# Side chains at the interface of a minibinder and very short patch repair endonuclease

Target, very short patch repair endonuclease: MSRVSQKHTEPEIIVRRFLFLNGFRYRINYKKLPGSPDIVLPKFKTVIFVHGCFWHGHKNCKLAKRPSTNTSYWYKKIDENIKRDKRKAKEINKLGWKILTIWQCQIQSKIKSEKRLSLLLKQLREYSNKVKAYEKI

Starting minibinder: SPEKLLKALEKLVEKYPFSEEEKEAVINLVFDIQSGGDDFSPYAKRFSSEEAKENARKVLLELAEMGNSKEYLEVLEQ

The predicted pose of the binder on its target:
Amino acid sequence: MSRVSQKHTEPEIIVRRFLFLNGFRYRINYKKLPGSPDIVLPKFKTVIFVHGCFWHGHKNCKLAKRPSTNTSYWYKKIDENIKRDKRKAKEINKLGWKILTIWQCQIQSKIKSEKRLSLLLKQLREYSNKVKAYEKI
Amino acid sequence: SPEKLLKALEKLVEKYPFSEEEKEAVINLVFDIQSGGDDFSPYAKRFSSEEAKENARKVLLELAEMGNSKEYLEVLEQ
Repeated sequence: MSRVSQKHTEPEIIVRRFLFLNGFRYRINYKKLPGSPDIVLPKFKTVIFVHGCFWHGHKNCKLAKRPSTNTSYWYKKIDENIKRDKRKAKEINKLGWKILTIWQCQIQSKIKSEKRLSLLLKQLREYSNKVKAYEKI
Repeated sequence: SPEKLLKALEKLVEKYPFSEEEKEAVINLVFDIQSGGDDFSPYAKRFSSEEAKENARKVLLELAEMGNSKEYLEVLEQ
């Protein structure tokens, strides 16, 4: 098997490495939640989905351009994924968990990944602040 | 690219003696792998024989050799 380059590293691994380097404890394969979320941060009551843009039908994204052949068949498969994503999100929200989504296109370059992952930190800190304020009330 | 993967998948499911249900199972397996699925054990029941399971493994191996995803190799190890 030939050596896999860093350009073939999964988007999920990029996000997990970032979280680890910034001192976040996360879980994978977290059985306490439905929907098999990619990354779970119990301390922040937050799940992170890392979506491939093509497979999850990312709107207005060139990485999600639909196939030119067998279009009705493949559109149906991608639409089924989109419906499943929405159902998973509803189930997780109903349990009181926050959902963050990171798209493949948002971490395809160094500049985009730095921007998106900096936003991830801000989003996690905002959730922590809301939990603290709620507990005072 | 995902389009190259789907074109290859269309050819590969016809290359082997799959039933129509087995072709759909292979296609759905590839979609689940690409969508970040983590439990592929239910697909084993969709194949009528050990030969059909072996043929499905060959499809995944050929897709992995195209550089599409190392996740196919992880599924093959199970």

All structures and outcomes here are computed predictions, not laboratory measurements.

## The surface around target Trp55, Trp74 and Lys77

Candidate 1. Are the binder substitutions Glu3→Asp and Phe31→Leu together positive, negative or null for affinity?

Result: Negative, by prediction. In the starting binder, Glu3 lies against target Pro67 and hydrogen-bonds to Ser68, while Phe31, on helix 2, nestles among target Trp55, Trp74, Lys77 and Ile78. Both replacements are smaller, but the candidate cannot be placed reliably on the target, and their effects cannot be separated. The starting design remains the current lead.

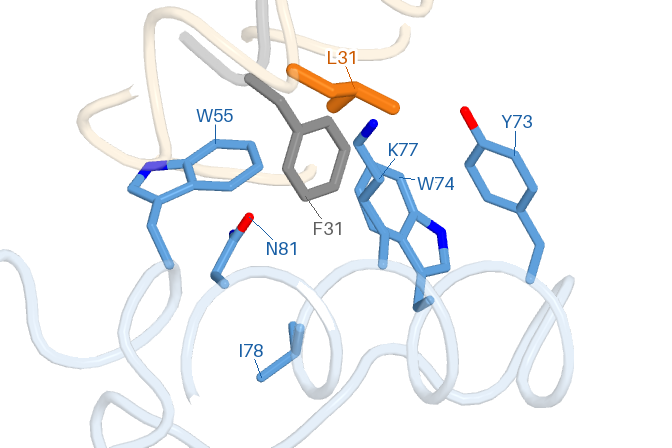
Phe31→Leu, with the old side chain gray, the new one orange and target residues, including Trp55 and Trp74, blue. Only one of the repeated predictions is pictured each time, with dashes for its possible hydrogen bonds; the text goes by what most predictions agree on, which may be fewer bonds.

Candidate 2. Does Phe31→Tyr improve, impair or maintain binding?

Result: It is predicted to impair binding and is dropped. Tyrosine keeps the ring and adds a hydroxyl. No dependable pose emerges, but the hydroxyl may be hard to accommodate among the target's tryptophans and Ile78.

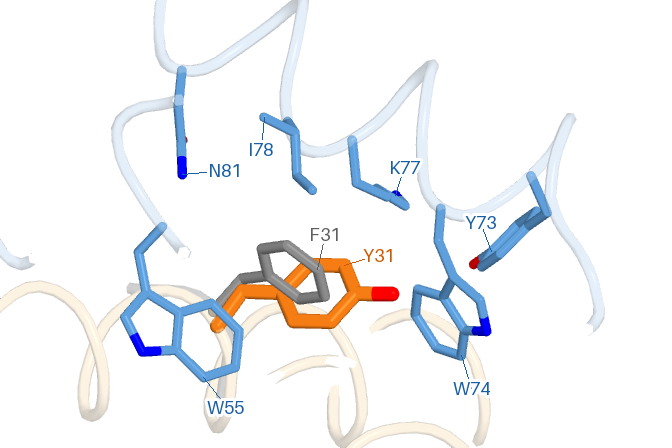
Phe31→Tyr, laid onto the starting pose, near target Trp55, Trp74 and Ile78.

Candidate 3. Do Leu6→Phe and Phe31→Leu leave binding intact?

Result: No, predicted binding weakens, and the lead is unchanged. Leu6, on binder helix 1, touches target Phe54, Trp55, Pro67 and Trp74, sharing both tryptophans with binder Phe31. Swapping the two side chains leaves the pose uncertain, which suggests that the placement of hydrophobic bulk matters.

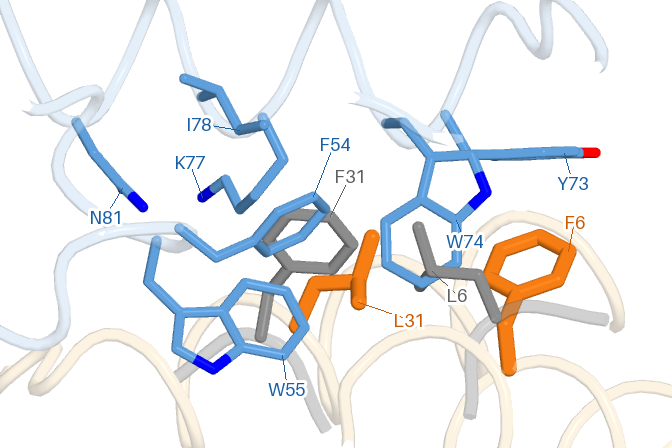
Leu6→Phe and Phe31→Leu near target Phe54, Trp55 and Trp74.

Candidate 4. Are Phe31→Glu and Lys70→Val positive, negative or null for affinity?

Result: Negative, as modelled, so neither is kept. Lys70, on binder helix 5, only grazes target Ile13, whereas Phe31 is closely surrounded. A carboxylate in that largely nonpolar site is the likelier cause, though the paired substitutions and an unreliable pose leave this unproven.

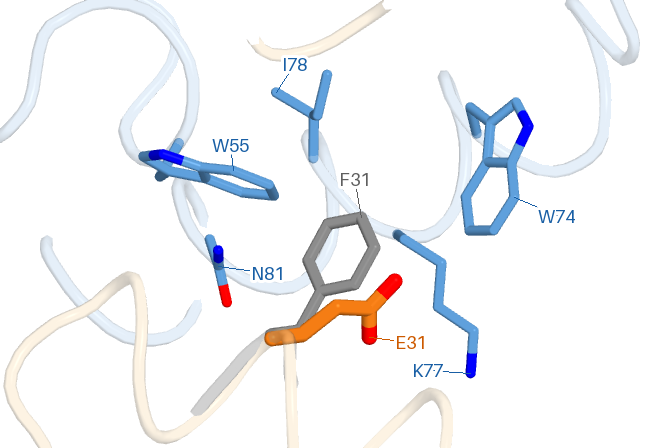
Phe31→Glu, laid onto the starting pose, near target Trp55, Trp74 and Lys77.

Candidate 5. Does Glu24→Arg improve, impair or maintain binding?

Result: It is expected to impair binding and is set aside. Glu24, on binder helix 2, hydrogen-bonds to target Tyr73 and forms a salt bridge with Lys77. The new contacts are uncertain, but reversing the charge plausibly turns attraction to that lysine into repulsion.

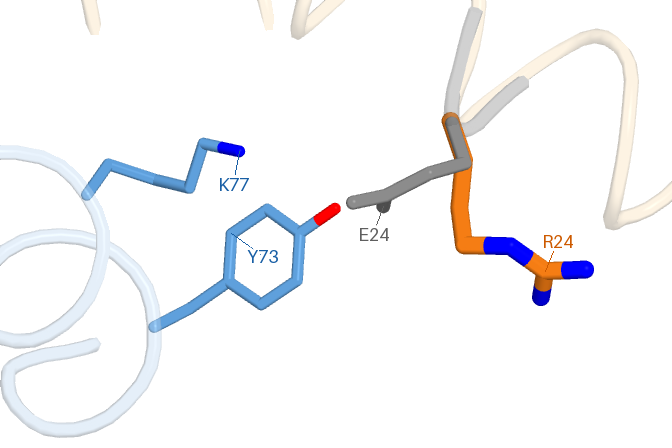
Glu24→Arg beside target Tyr73 and Lys77.

Candidate 6. Does Leu6→Phe alone leave binding intact?

Result: No, modelled binding is impaired, and the lead stands. Leucine fits against target Phe54, Trp55, Pro67 and Trp74, while the phenylalanine version finds no trustworthy pose. The ring may be too bulky for that space.

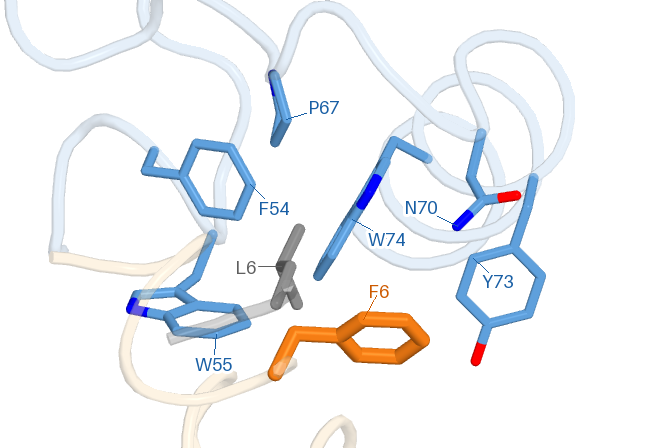
Leu6→Phe among target Phe54, Trp55, Pro67 and Trp74.

Candidate 7. Is Leu6→Ile positive, negative or null for affinity?

Result: Strongly positive, by prediction, and this becomes the current lead. Of leucine's four target partners, isoleucine retains Phe54 and Trp74. Elsewhere, binder Ile27 gains contact with target Lys77, and binder Glu10 stops resting against target Trp74. Isoleucine has the same volume as leucine but branches nearer the backbone, which may seat the helix better. The contacts alone do not explain so large a gain.

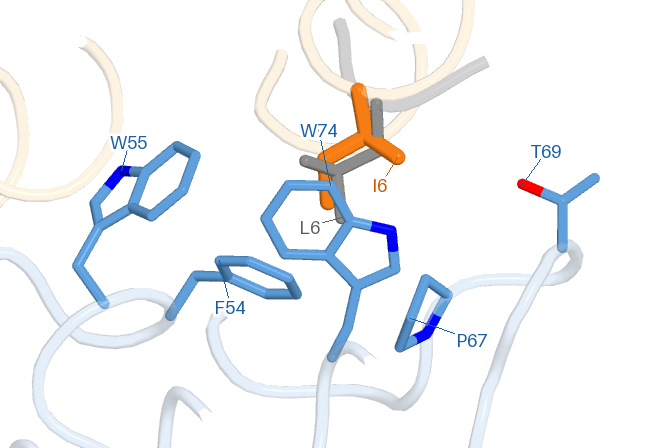
Leu6→Ile among target Phe54, Trp55, Pro67 and Trp74.

## Helix 2 and its neighbours

Candidate 8. Do Ile27→Arg and Glu71→Gln improve, impair or maintain binding?

Result: They are predicted to improve it, and both join Ile6 in the current lead. Like isoleucine, binder Arg27 lies against target Tyr73 and Trp74, though it gives up Lys77. Its long chain and flat cationic tip may suit those rings. On helix 5, Gln71 has no lasting target contact but removes a negative charge near the binder's own Glu10. Either substitution could be responsible.

Other contacts shift too. Binder Ile6 picks up target Trp55, and binder Glu10 settles against target Thr69 and Asn70 while losing a hydrogen bond to Thr69. Binder Glu24 loses its hydrogen bond to target Tyr73 and its salt bridge with Lys77, so those bonds appear dispensable.

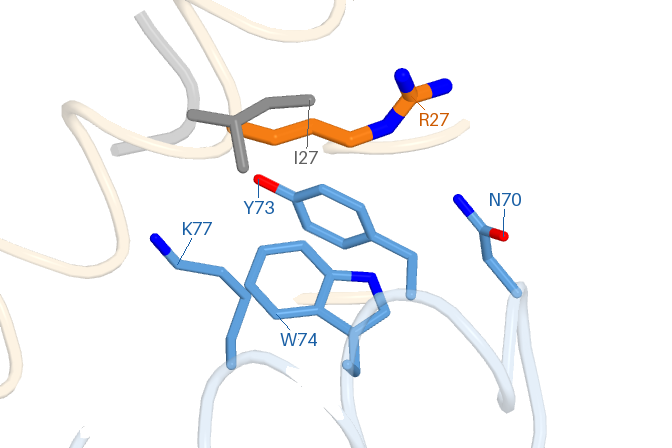
Ile27→Arg beside target Tyr73, Trp74 and Lys77.

Candidate 9. Do Leu5→Val and Phe31→Asp leave binding intact?

Result: No, predicted binding falls sharply, and both are discarded. In the lead, binder Leu5 touches target Trp55, and binder Phe31 meets target Trp55, Trp74, Lys77, Ile78 and Asn81. The candidate has no reliable pose. Trading the ring for a small charged group probably costs most, in line with earlier substitutions there, but the shorter valine may contribute.

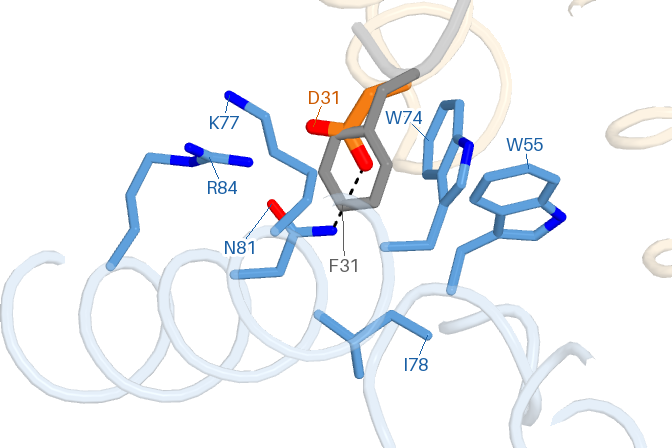
Phe31→Asp near target Trp55, Trp74, Ile78 and Asn81.

Candidate 10. Is Asn28→Asp positive, negative or null for affinity?

Result: Positive, as computed, and Asp28 enters the current lead. Binder Asn28 hydrogen-bonds to target Tyr73 and Lys77. Aspartate keeps the side-chain and backbone bonds to Tyr73 and turns the Lys77 contact into a salt bridge. Since the shape hardly changes, the added charge is the likely benefit.

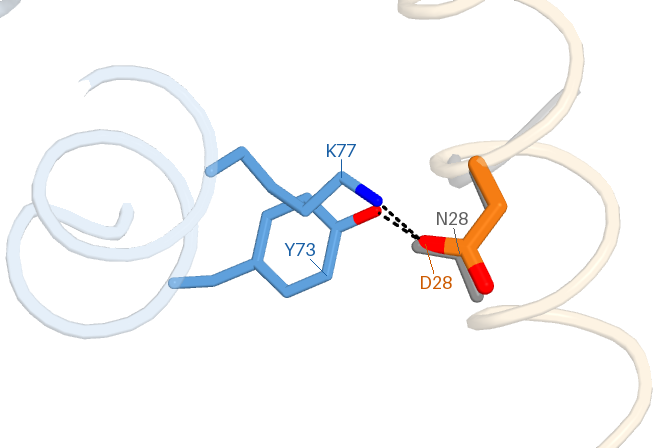
Asn28→Asp beside target Tyr73 and Lys77.

## Helix 1 and the loop after helix 2

Candidate 11. Does Lys7→His improve, impair or maintain binding?

Result: It is expected to maintain binding, and the lead keeps Lys7. The lysine only brushes target Ser68 and Thr69, and histidine brushes Thr69 alone, so there seems little to gain or lose.

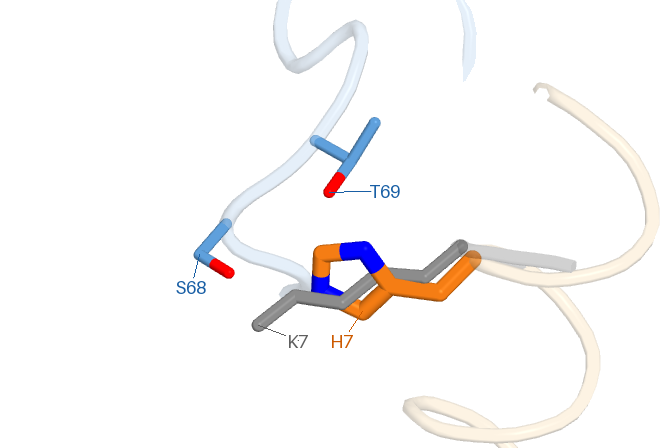
Lys7→His near target Ser68 and Thr69.

Candidate 12. Does Leu5→Arg leave binding intact?

Result: Yes, predicted binding is essentially untouched, and the lead stays. Binder Leu5 rests on target Trp55, which arginine scarcely reaches. This contact appears secondary, perhaps because several other binder residues cover the same ring.

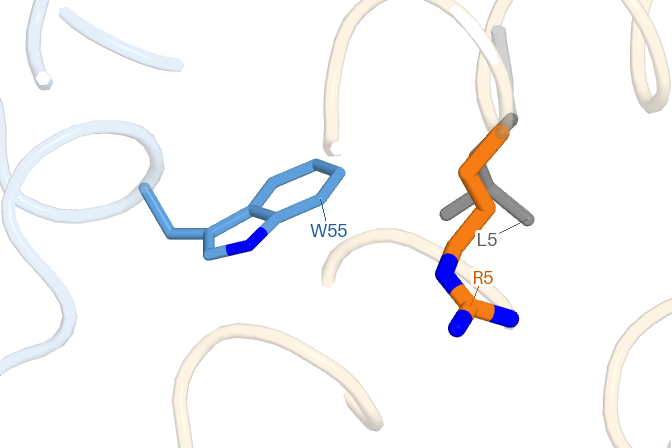
Leu5→Arg beside target Trp55.

Candidate 13. Are Ile6→Ala and Asp38→Gln positive, negative or null for affinity?

Result: Strongly negative, by prediction, so neither carries forward. Binder Ile6 contacts target Phe54, Trp55, Pro67 and Trp74, and alanine reaches only the last two. In the binder loop, Asp38 hydrogen-bonds to target Ser36, whereas glutamine merely skims target Asn29.

Binder Pro2 also loses target Trp55, while target Trp74 loses its hydrogen bond with binder Glu10 and its packing with binder Arg27. A new backbone hydrogen bond from Arg27 to target Tyr73 does not compensate. A cavity at position 6 could explain this loosening, but the loop substitution may share the blame.

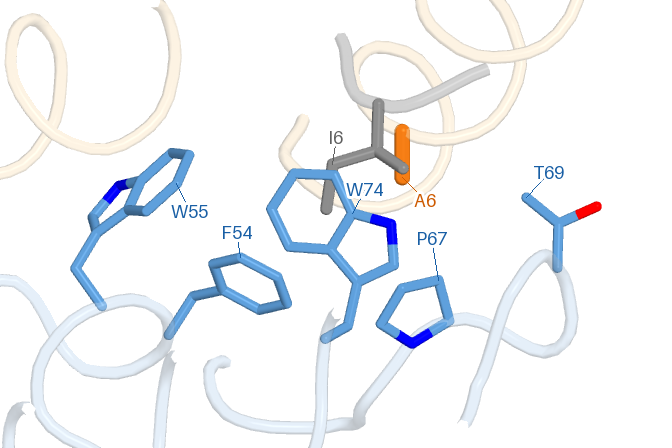
Ile6→Ala among target Phe54, Trp55, Pro67 and Trp74.

## Around the rim of the aromatic patch

Candidate 14. Does Asp28→Trp improve, impair or maintain binding?

Result: It greatly impairs modelled binding, and Asp28 stays. Tryptophan still hydrogen-bonds to target Tyr73 and lies along Lys77, but the backbone hydrogen bond and salt bridge disappear. Binder Glu24 gains a hydrogen bond to target Tyr73, and binder Asp32 a salt bridge with target Arg84, without offsetting the loss. Position 28 appears to favor a compact acid.

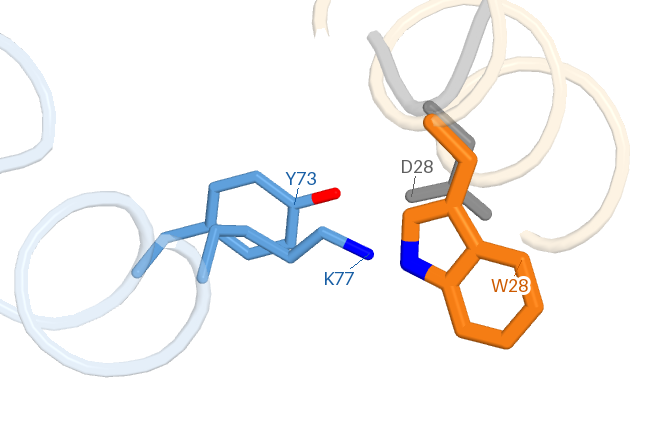
Asp28→Trp beside target Tyr73 and Lys77.

Candidate 15. Do Pro2→Lys and Glu24→Asp leave binding intact?

Result: No, a large loss is predicted, and the lead holds. Binder Lys2 touches target Phe54 and Trp55 just as proline does, while shortening binder Glu24 nearly removes its packing against target Tyr73. The loss of proline's rigidity, the reduced reach at position 24 or both could be responsible.

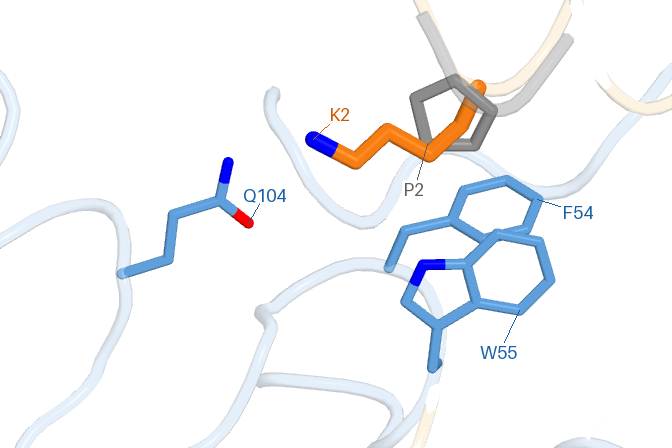
Pro2→Lys near target Phe54, Trp55 and Gln104.

Candidate 16. Is Glu3→Asp alone positive, negative or null for affinity?

Result: Null, as computed, so the lead keeps Glu3. Aspartate loses contact with target Pro67 but preserves the hydrogen bonds to the backbone and side chain of Ser68, which seem sufficient. This points to Phe31→Leu as the problem in candidate 1, although the surrounding sequence differs.

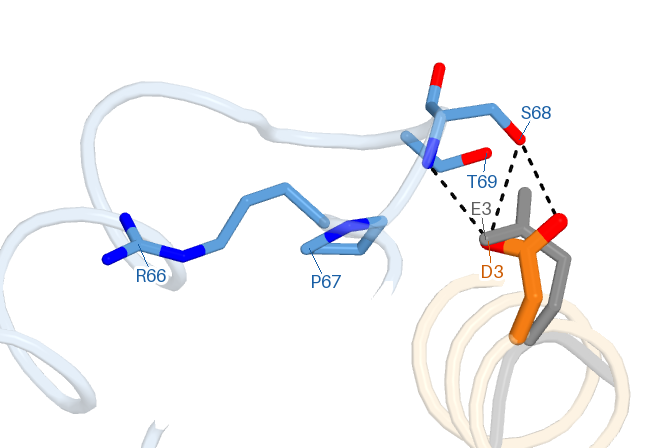
Glu3→Asp beside target Pro67 and Ser68.

Candidate 17. Does Asp32→Glu improve, impair or maintain binding?

Result: It is predicted to maintain binding and is not adopted. In the lead, Asp32 on binder helix 2 hardly reaches target Arg84, while the longer glutamate forms a salt bridge with it. The cost of ordering and partly desolvating these side chains may cancel the attraction.

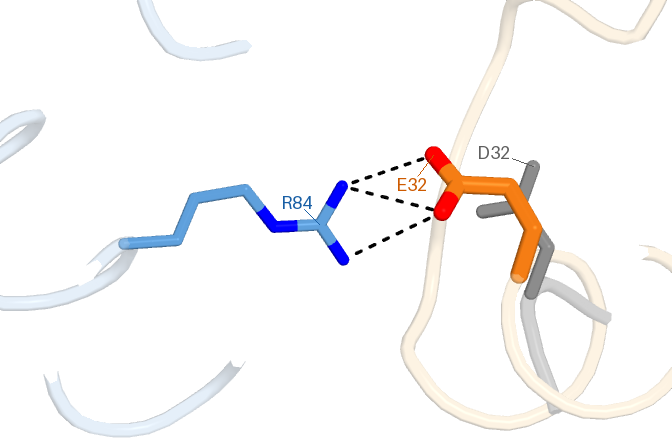
Asp32→Glu beside target Arg84.

Candidate 18. Does Pro2→Phe leave binding intact?

Result: No, expected binding weakens, and Pro2 is retained. Both side chains lie against target Phe54 and Trp55, so the contacts do not explain the difference. Proline often suits the first turn of a helix, and a role in shaping binder helix 1 would also fit candidate 15.

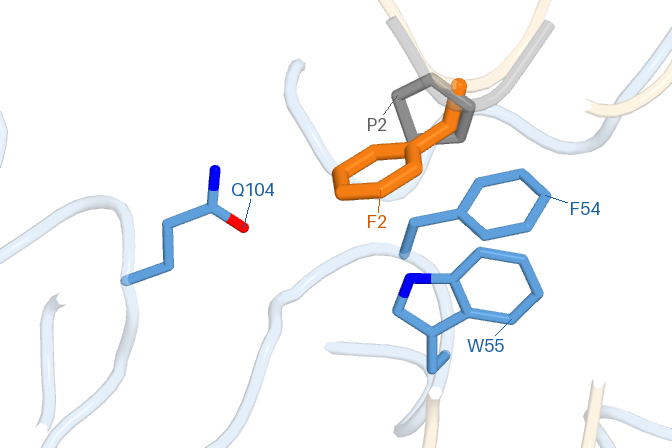
Pro2→Phe near target Phe54, Trp55 and Gln104.

Candidate 19. Are Arg27→Met and Ser35→Gln positive, negative or null for affinity?

Result: Null, by prediction, and the lead is unchanged. Methionine preserves arginine's packing against target Tyr73 and Trp74. On binder helix 2, Gln35 keeps serine's backbone hydrogen bond to target His56 and adds packing against His56 and Asn81. Binder Glu10 trades packing for a hydrogen bond at target Thr69, and binder Glu3 loses target Pro67. The substitutions may each be neutral, or they may offset each other.

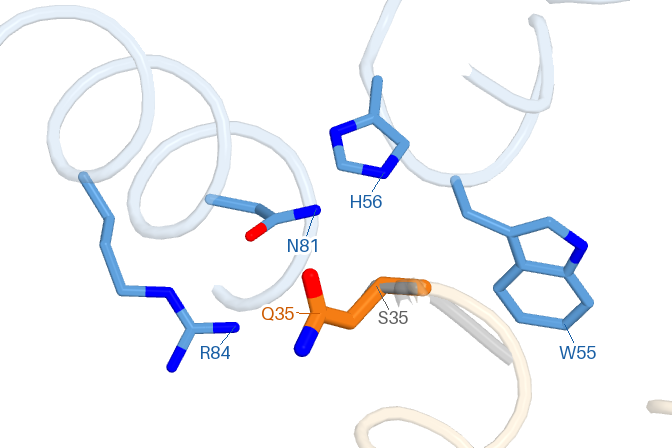
Ser35→Gln near target His56 and Asn81.

## The whole interface

The best design is candidate 10, carrying Leu6→Ile, Ile27→Arg, Asn28→Asp and Glu71→Gln. It is predicted to bind far better than the start, and its interface is modelled with confidence.

Final minibinder: SPEKLIKALEKLVEKYPFSEEEKEAVRDLVFDIQSGGDDFSPYAKRFSSEEAKENARKVLLELAEMGNSKQYLEVLEQ

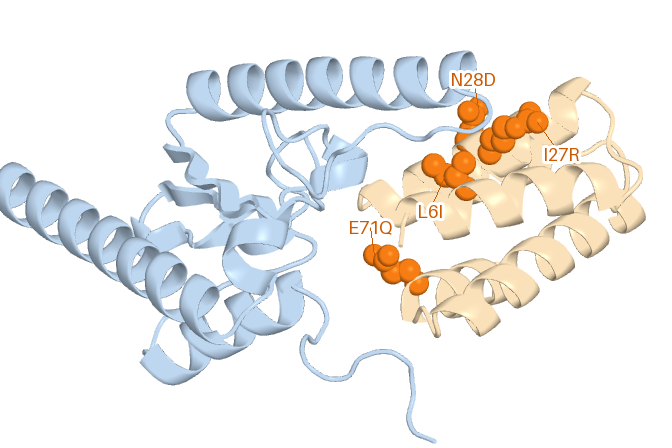
The final complex, with the target pale blue, the binder pale orange and side chains that differ from the start as orange spheres.

The predictions favor closely fitted nonpolar side chains over target Phe54, Trp55 and Trp74: isoleucine at binder position 6, phenylalanine at 31 and proline at 2. Beside this core, they favor aspartate at binder position 28, pairing with target Lys77 and hydrogen-bonding to Tyr73. A long side chain at binder position 27, arginine or possibly methionine, covers target Tyr73 and Trp74, and either acid at binder position 3 serves target Ser68. Binder positions 5, 7 and 32 tolerate the single substitutions tried.

The predictions disfavor bulky rings at binder positions 2, 6 and 28, and arginine at 24. Every candidate that replaces Phe31 fares worse, even with tyrosine, and shrinking Ile6 looks risky. An extra contact is no guarantee of stronger predicted binding, which seems to depend more on shape at the aromatic core and a well-placed charge beside it.